Substitutions in a minibinder against a Flavobacteriales FAD dependent oxidoreductase domain-containing protein

Target sequence: MEAKHIIFAEGFGMHANPYFNNLPLDGTKGELFIIKAPQLDLDVIVNTSVFILPLGDGLFKVGATYNWKDKTDLPTEEGKQELVERIQEIINCEFEIVSHFAGVRPTVRDRRPIVGTHSSSSSIHILNGLGTRGVMLGPAMAKALFESIESGIPLSKEINIDRFKPKNKR

Starting 86-residue binder: QHIFILDFNSPNFKDDFKEYAEEVLKRHGLDSEELLKKFKEKLKKFSQDELRKEMKDKAREFKNNPGAGDLDDFMLSFINYLKHAQ

Predicted complex (target, then binder):
């Protein structure tokens, strides 16, 4: 069986793909809290040095730290302290940390998807860099890629693989 | 980046949400004329109070997402939810 086009959507598996292992996908660790702050009478989504998302019943989701070096999914004391300091810059009431959790995400430094066609293999394509947003972004990114392949409709500059300059070539 | 995002008690909550949602869609390459038109048409079907309720309900569902690294994850999830609502 021969396919006319191959689309790779491999997440971290991209590092083992000889067509795309030169792209700048990395891992970033984010640490997050669920806090309880019943005195906080704020019904606002805030996005500053951290985001604060009201959950109801005095609960809020807070995130995230951003670490390129630590590749574990384990909460840390350093991350906890950073989150506490950032929350205290935003709110001035007491809060209880209900949960502290962490995850490592496949991330491009500009935090945008990687979509497009291999520079020298016109039948080889990629759809990656979606992070935790794959379920939400995947269909729209797949449609955009399909339209680019079949109809020549340009991909947005913000998602296009062409935004990455190749390494120095000879 | 410091951004005031969305006050659930705003008398203009629906317009404020629409503006912010369009910025999020643009940041992620989802801002074609077709996609924005469909988003606006779906949004018309919600009253402001319905939108407040749905967004708070979705935030509670999103509480347990271990990979959510920023607010855009929540916003894109909610926008996608709205696209499938009647």
């Amino acid at each position: 069986m021969e396919a006319k086009h191959i689309i790779f959507a491999e997440g971290f598996g991209m590092h083992a793909n000889p067509y795309f292992n030169n792209l700048p996908l990395d891992g970033t660790k984010g640490e997050l809290f669920i806090i309880k702050a019943p005195q906080l009478d704020l019904d606002v989504i805030v996005n500053t040095s951290v985001f604060i998302l009201p959950l109801g019943d005095g609960l809020f989701k807070v995130g995230a730290t951003y670490n390129w070096k630590d590749k574990t999914d384990l909460p840390t004391e350093e991350g906890k302290q950073e989150l506490v300091e950032r929350i205290q810059e935003i709110i001035n009431c007491e809060f209880e940390i209900v949960s502290h959790f962490a995850g490592v995400r496949p991330t491009v430094r500009d935090r945008r998807p990687i979509v497009g066609t291999h520079s020298s293999s016109s039948s080889i394509h990629i759809l990656n860099g979606l992070g935790t947003r794959g379920v939400m972004l995947g269909p729209a990114m797949a449609k955009a890629l399909f339209e680019s392949i079949e109809s020549g409709i340009p991909l947005s500059k913000e998602i296009n693989i062409d935004r990455f300059k190749p390494k120095n070539k000879r | 980046q410091h951004i005031f995002i969305l006050d659930f008690n705003s008398p203009n909550f629906k317009d404020d949400f629409k503006e912010y949602a369009e910025e999020v869609l643009k940041r992620h390459g989802l801002d074609s004329e077709e996609l924005l038109k469909k988003f606006k048409e779906k949004l018309k079907k919600f009253s402001q109070d319905e939108l407040r309720k749905e967004m708070k309900d979705k935030a509670r569902e999103f509480k347990n997402n271990p990979g959510a690294g920023d607010l855009d994850d929540f916003m894109l999830s909610f926008i996608n939810y709205l696209k499938h609502a009647q």

All structures here were computer models of the complex, and all outcomes were predictions rather than measurements.

Mutant 1. For the R27L/R60W/F74M variant, predicted affinity fell sharply relative to the starting design, which remained the parent. Binder R60, in helix 3, had rested against target L55, and binder F74, in helix 4, against target L53, while R27 had no consistent partner. The mutant could not be placed reliably on the target, so disruption of that leucine patch was only a plausible cause.

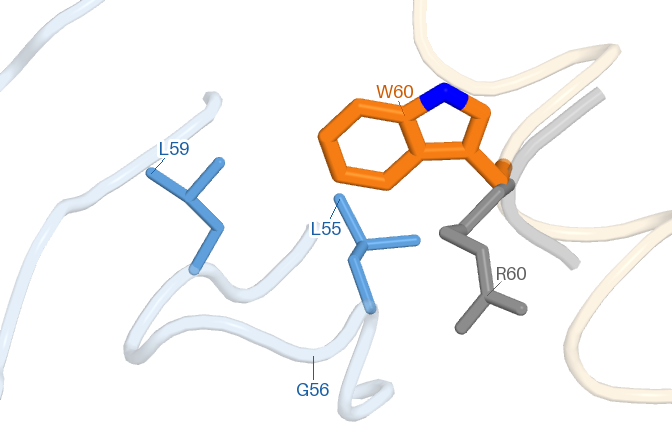
R60W near target L55, G56 and L59, with the old side chain gray, the new one orange and target residues blue. Each close-up shows one of several predicted models, with close polar atoms joined by dashes; the text counts only contacts that most of the models share.

Mutant 2. Versus the parent, K63A/G69Q/N80F was predicted to bind better, and it became the new parent. The binder's loop glycine had only grazed the target, whereas Q69 lay against target G30, L32 and R105 and hydrogen-bonded to R105 and the backbone of G30 and G103. Binder F80 gave helix 4 a nonpolar contact with target L137, and A63 still touched target L55. The added contacts probably outweighed the loss of binder D70's salt bridge to target R133.

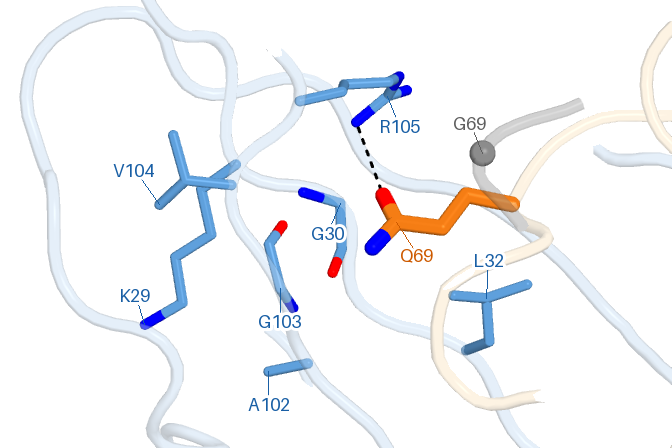
G69Q with target G30, L32, G103 and R105.

Mutant 3. As a result of G67N/Q69T, computed affinity decreased, and the parent was kept. Binder T69 still reached target L32 and R105, but the shorter, branched side chain lost glutamine's hydrogen bonds to the target backbone. Binder N67 merely brushed target G103 and T132, offering little in return.

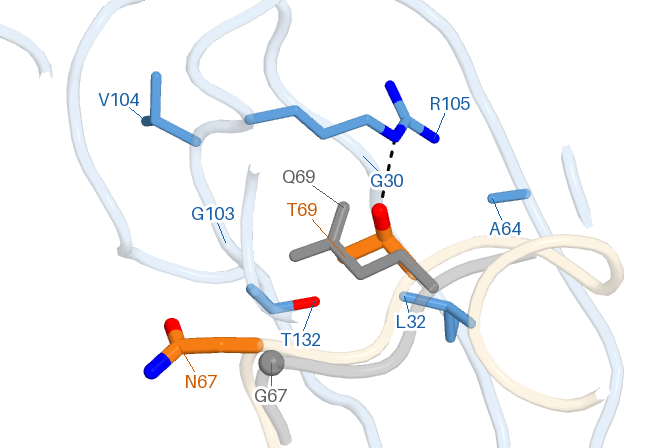
G67N/Q69T with target G30, L32, G103, R105 and T132.

Mutant 4. Giving the binder G67Y/Y81F improved predicted binding, and both substitutions were carried forward. Tyrosine at loop position 67 settled against target G103 and V104; a glycine leaves the strand's backbone exposed, which can suit a flat ring. Binder F81 had no lasting contact, where Y81 had skimmed target M136, so Y67 was the likelier contributor, though it was not tested alone.

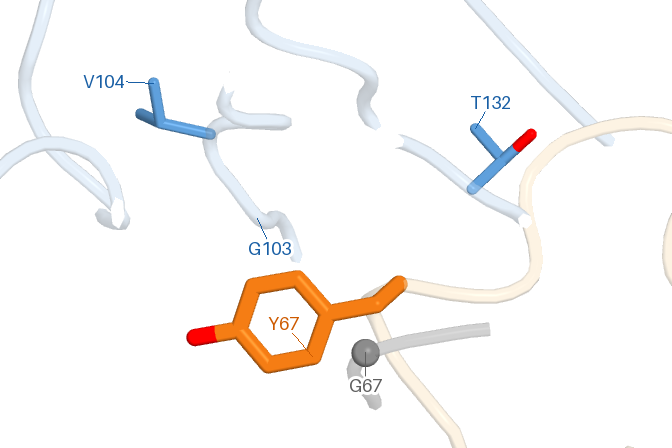
G67Y with target G103, V104 and T132.

Mutant 5. For the I3N/N9R/K56E variant, modelled affinity declined, leaving the parent in place. Binder K56, in helix 3, had formed a salt bridge with target D43 and touched P54. Glutamate did neither, and may have been repelled by the aspartate. Binder R9 gained a hydrogen bond to the backbone of target D41 and contact with D43, evidently too little to compensate, while position 3 stayed peripheral.

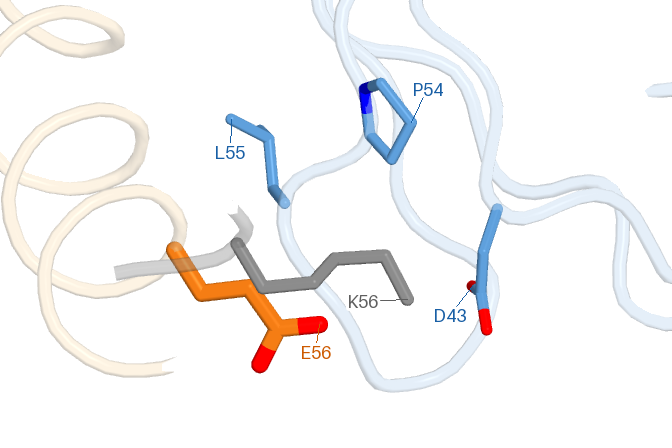
K56E with target D43, P54 and L55.

Mutant 6. Versus the parent, F4W/K56L/D73E was predicted to bind about equally well and was not adopted. Binder W4 lost the strand's backbone hydrogen bond to target N47, and L56 traded the salt bridge with target D43 for contact with L55. Meanwhile the longer binder E73 reached the backbone of target V135. Gains and losses may have cancelled, but the salt bridge appeared dispensable in this combination.

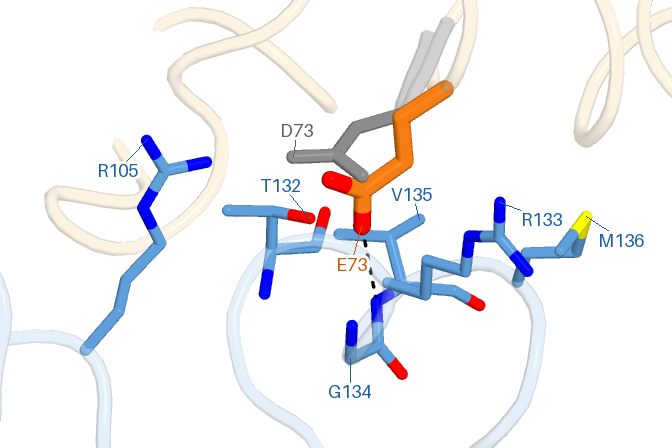
D73E with target T132, R133 and V135.

Mutant 7. As a result of I5A/A59H/A63K, predicted affinity dropped steeply, so the parent stood. Binder I5 had leaned on target V44, and the helix 3 alanines had sat against target L53 and L55. No trustworthy bound arrangement emerged. Since the starting design had accommodated K63, crowding by H59 or lost strand packing at A5 seemed likelier causes.

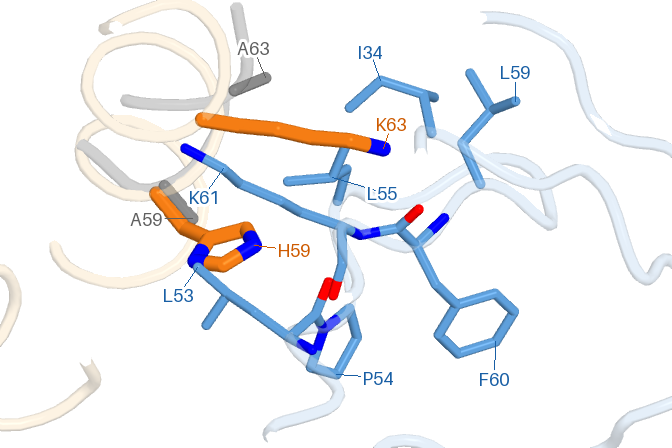
A59H/A63K laid onto the parent's pose, with target L53, P54, L55 and K61.

Mutant 8. Introducing R60T/F74S weakened predicted binding, and the mutant was dropped. Binder R60 had lain along target L55 and hydrogen-bonded to its backbone; threonine made no stable contact. Serine at binder position 74 gave up phenylalanine's contact with target L53. The binder shifted, and its A59 also left target L53, suggesting that the larger side chains had helped seat it.

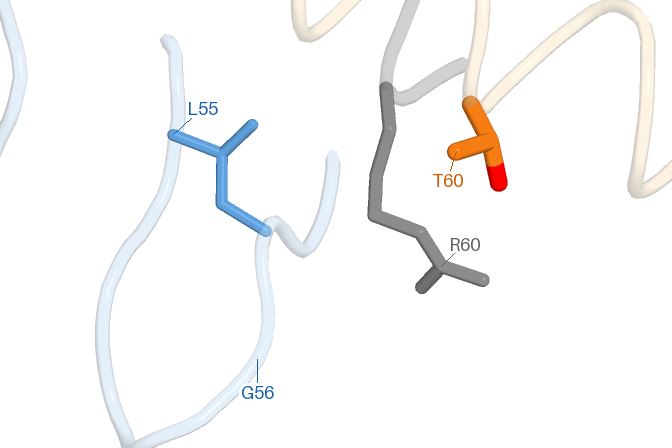
R60T with target L55 and G56.

Mutant 9. For the H28N/A68I/L71G variant, predicted affinity improved, making it the next parent. Binder L71, in helix 4, had touched target I45 and N47. Glycine instead made a backbone hydrogen bond to target N47, and binder F74 gained contact with target I45 and F51, perhaps using the vacated room. Binder I68 kept the backbone bond to target K61, while N28 lost histidine's hydrogen bond to target R133. No substitution could be credited individually.

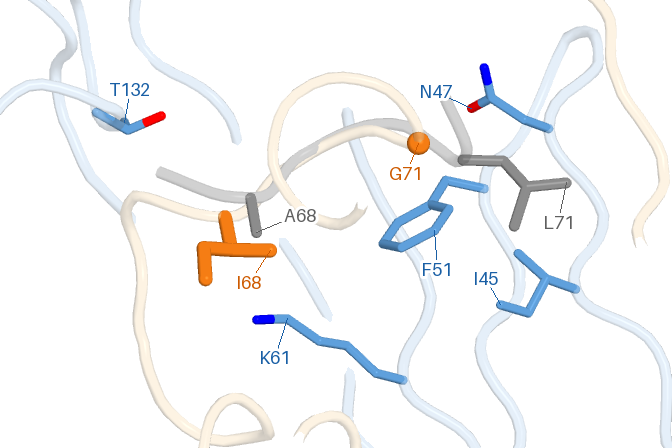
A68I/L71G with target I45, N47, F51 and K61.

Mutant 10. Versus the parent, N64F/D72S/S77A showed about the same computed binding and was set aside. Binder F64 gained a nonpolar contact with target I34, but in helix 4, A77 lost serine's contact with target M136 and L76 left target L137, possibly offsetting it. Binder position 72 was marginal either way.

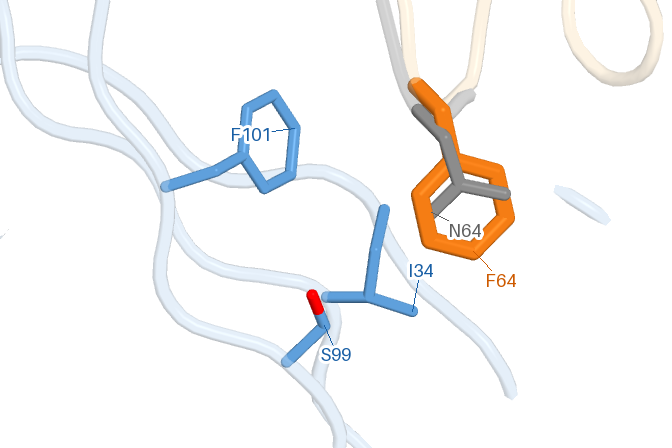
N64F with target I34, S99 and F101.

Mutant 11. With I3P/L35I, predicted affinity held, and the parent was unchanged. Binder P3 met target T48 as isoleucine had, and position 35 in helix 2 remained away from the interface. Binder H2 lost its backbone hydrogen bond to target N47 at no apparent cost.

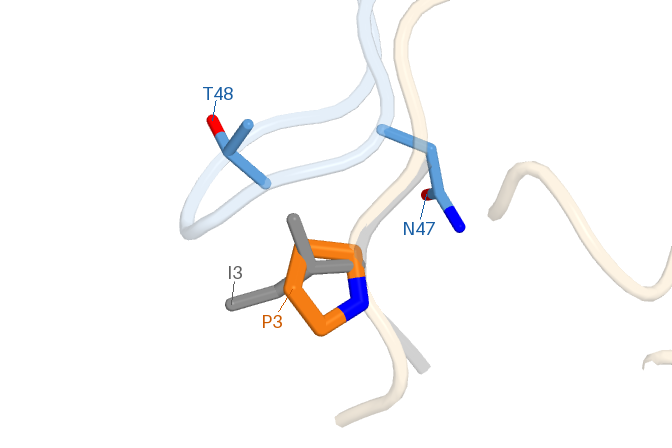
I3P with target N47 and T48.

Mutant 12. Putting D7I/E34V/R60Y into the binder reduced predicted binding, so none was retained. Binder I7 touched target V44 just as aspartate had, and V34 removed a negative charge near target E147, which should ordinarily help. Binder Y60, however, scarcely reached target L55. Arginine's flexible chain may have followed that leucine better than a rigid ring could.

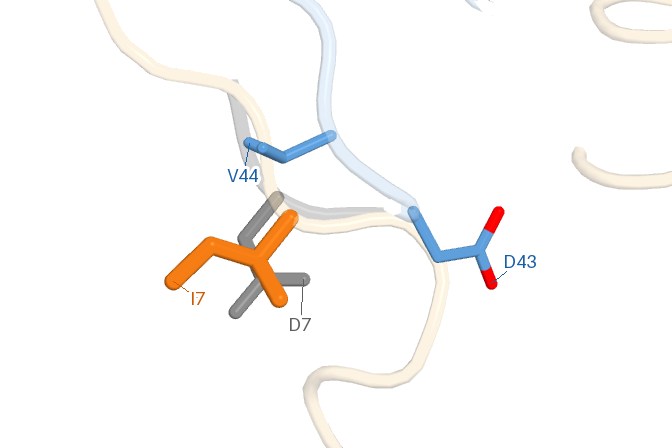
D7I with target D43 and V44.

Mutant 13. For the F4M/N9S/Y67N variant, modelled affinity held steady, and the parent stayed. Binder M4 preserved the backbone pairing with target N47, and S9 remained loosely near target D43. Binder N67 lost the ring's contact with target G103 but formed a backbone hydrogen bond with T132. Tyrosine thus seemed replaceable, and N67 looked less likely to have caused mutant 3's decline.

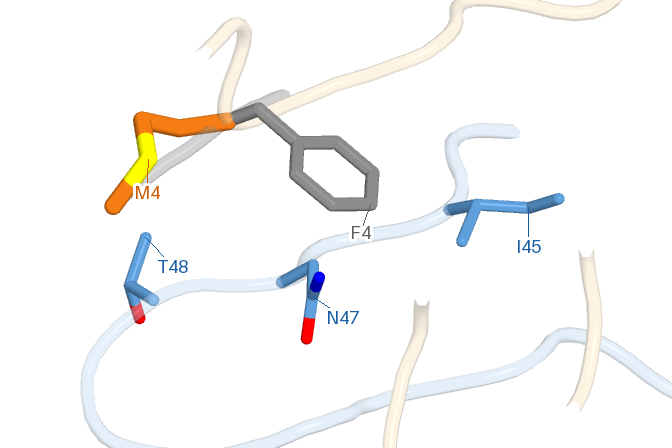
F4M with target I45, N47 and T48.

Mutant 14. Versus the parent, H2N/L30I/Q69N was expected to bind comparably and was not taken forward. Binder N69 lost glutamine's hydrogen bonds to target G103 and R105 but paired backbone to backbone with A64, perhaps supplying compensation that threonine had lacked. Binder N2 kept the backbone bond to target N47, and I30 exchanged target L137 and M141 for M136.

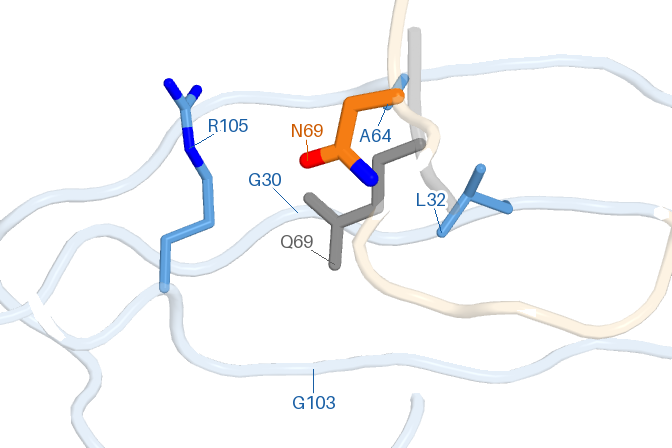
Q69N with target G30, L32, A64, G103 and R105.

Mutant 15. As a result of K38R/D70S/F74H, predicted affinity decreased, and the parent was retained. Binder S70 lost aspartate's salt bridge to target R111. Binder H74 still touched target F51 and L53 and hydrogen-bonded to K61, but lost I45, and a polar ring probably suited this greasy patch less well. Binder R38 no longer sat close to the like-charged target K143, without rescuing the mutant.

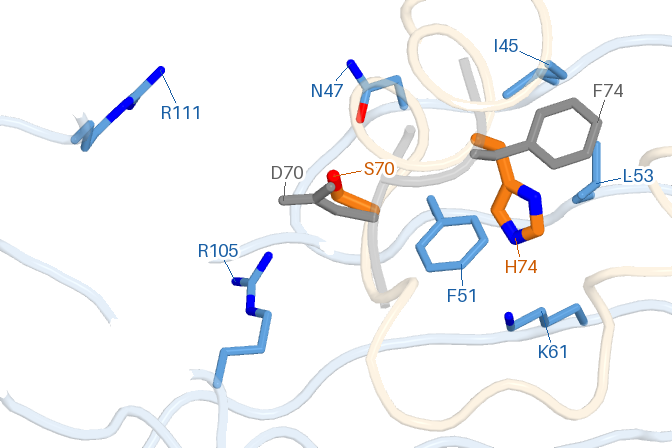
D70S/F74H with target I45, F51, L53, K61 and R111.

The best design was mutant 9, carrying H28N/K63A/G67Y/A68I/G69Q/L71G/N80F/Y81F. It was predicted to bind far better than the start, with a confidently modelled interface.

Final sequence: QHIFILDFNSPNFKDDFKEYAEEVLKRNGLDSEELLKKFKEKLKKFSQDELRKEMKDKAREFANNPYIQDGDDFMLSFIFFLKHAQ

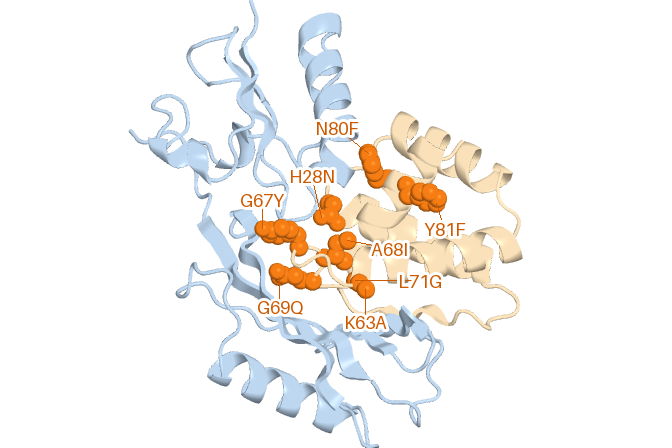
The final complex, with the target pale blue, the binder pale orange and side chains that differed from the start as orange spheres.

Overall, the predictions favored a binder strand, from F4 to F8, paired with the target backbone between D43 and N47, with nonpolar I5 and L6 against target V44 and I45. They also favored covering target I45, F51, L53 and L55 with binder F74, small residues at 59, 63 and 71, and the long R60. In the binder's loop, Q69 or N69 bonded to the target backbone and Y67 or N67 sat beside target T132. Acidic binder D70 and D73 complemented target R105, R111 and R133, while nonpolar binder L30, L76 and F80 covered the target helix around M136 and L137.

Every mutant replacing binder R60 or F74 lost predicted affinity, as did those with an acid at 56, threonine at 69, serine at 70, or histidine at 59 alongside alanine at 5. Those were the changes to avoid, although each had been tested only together with other substitutions.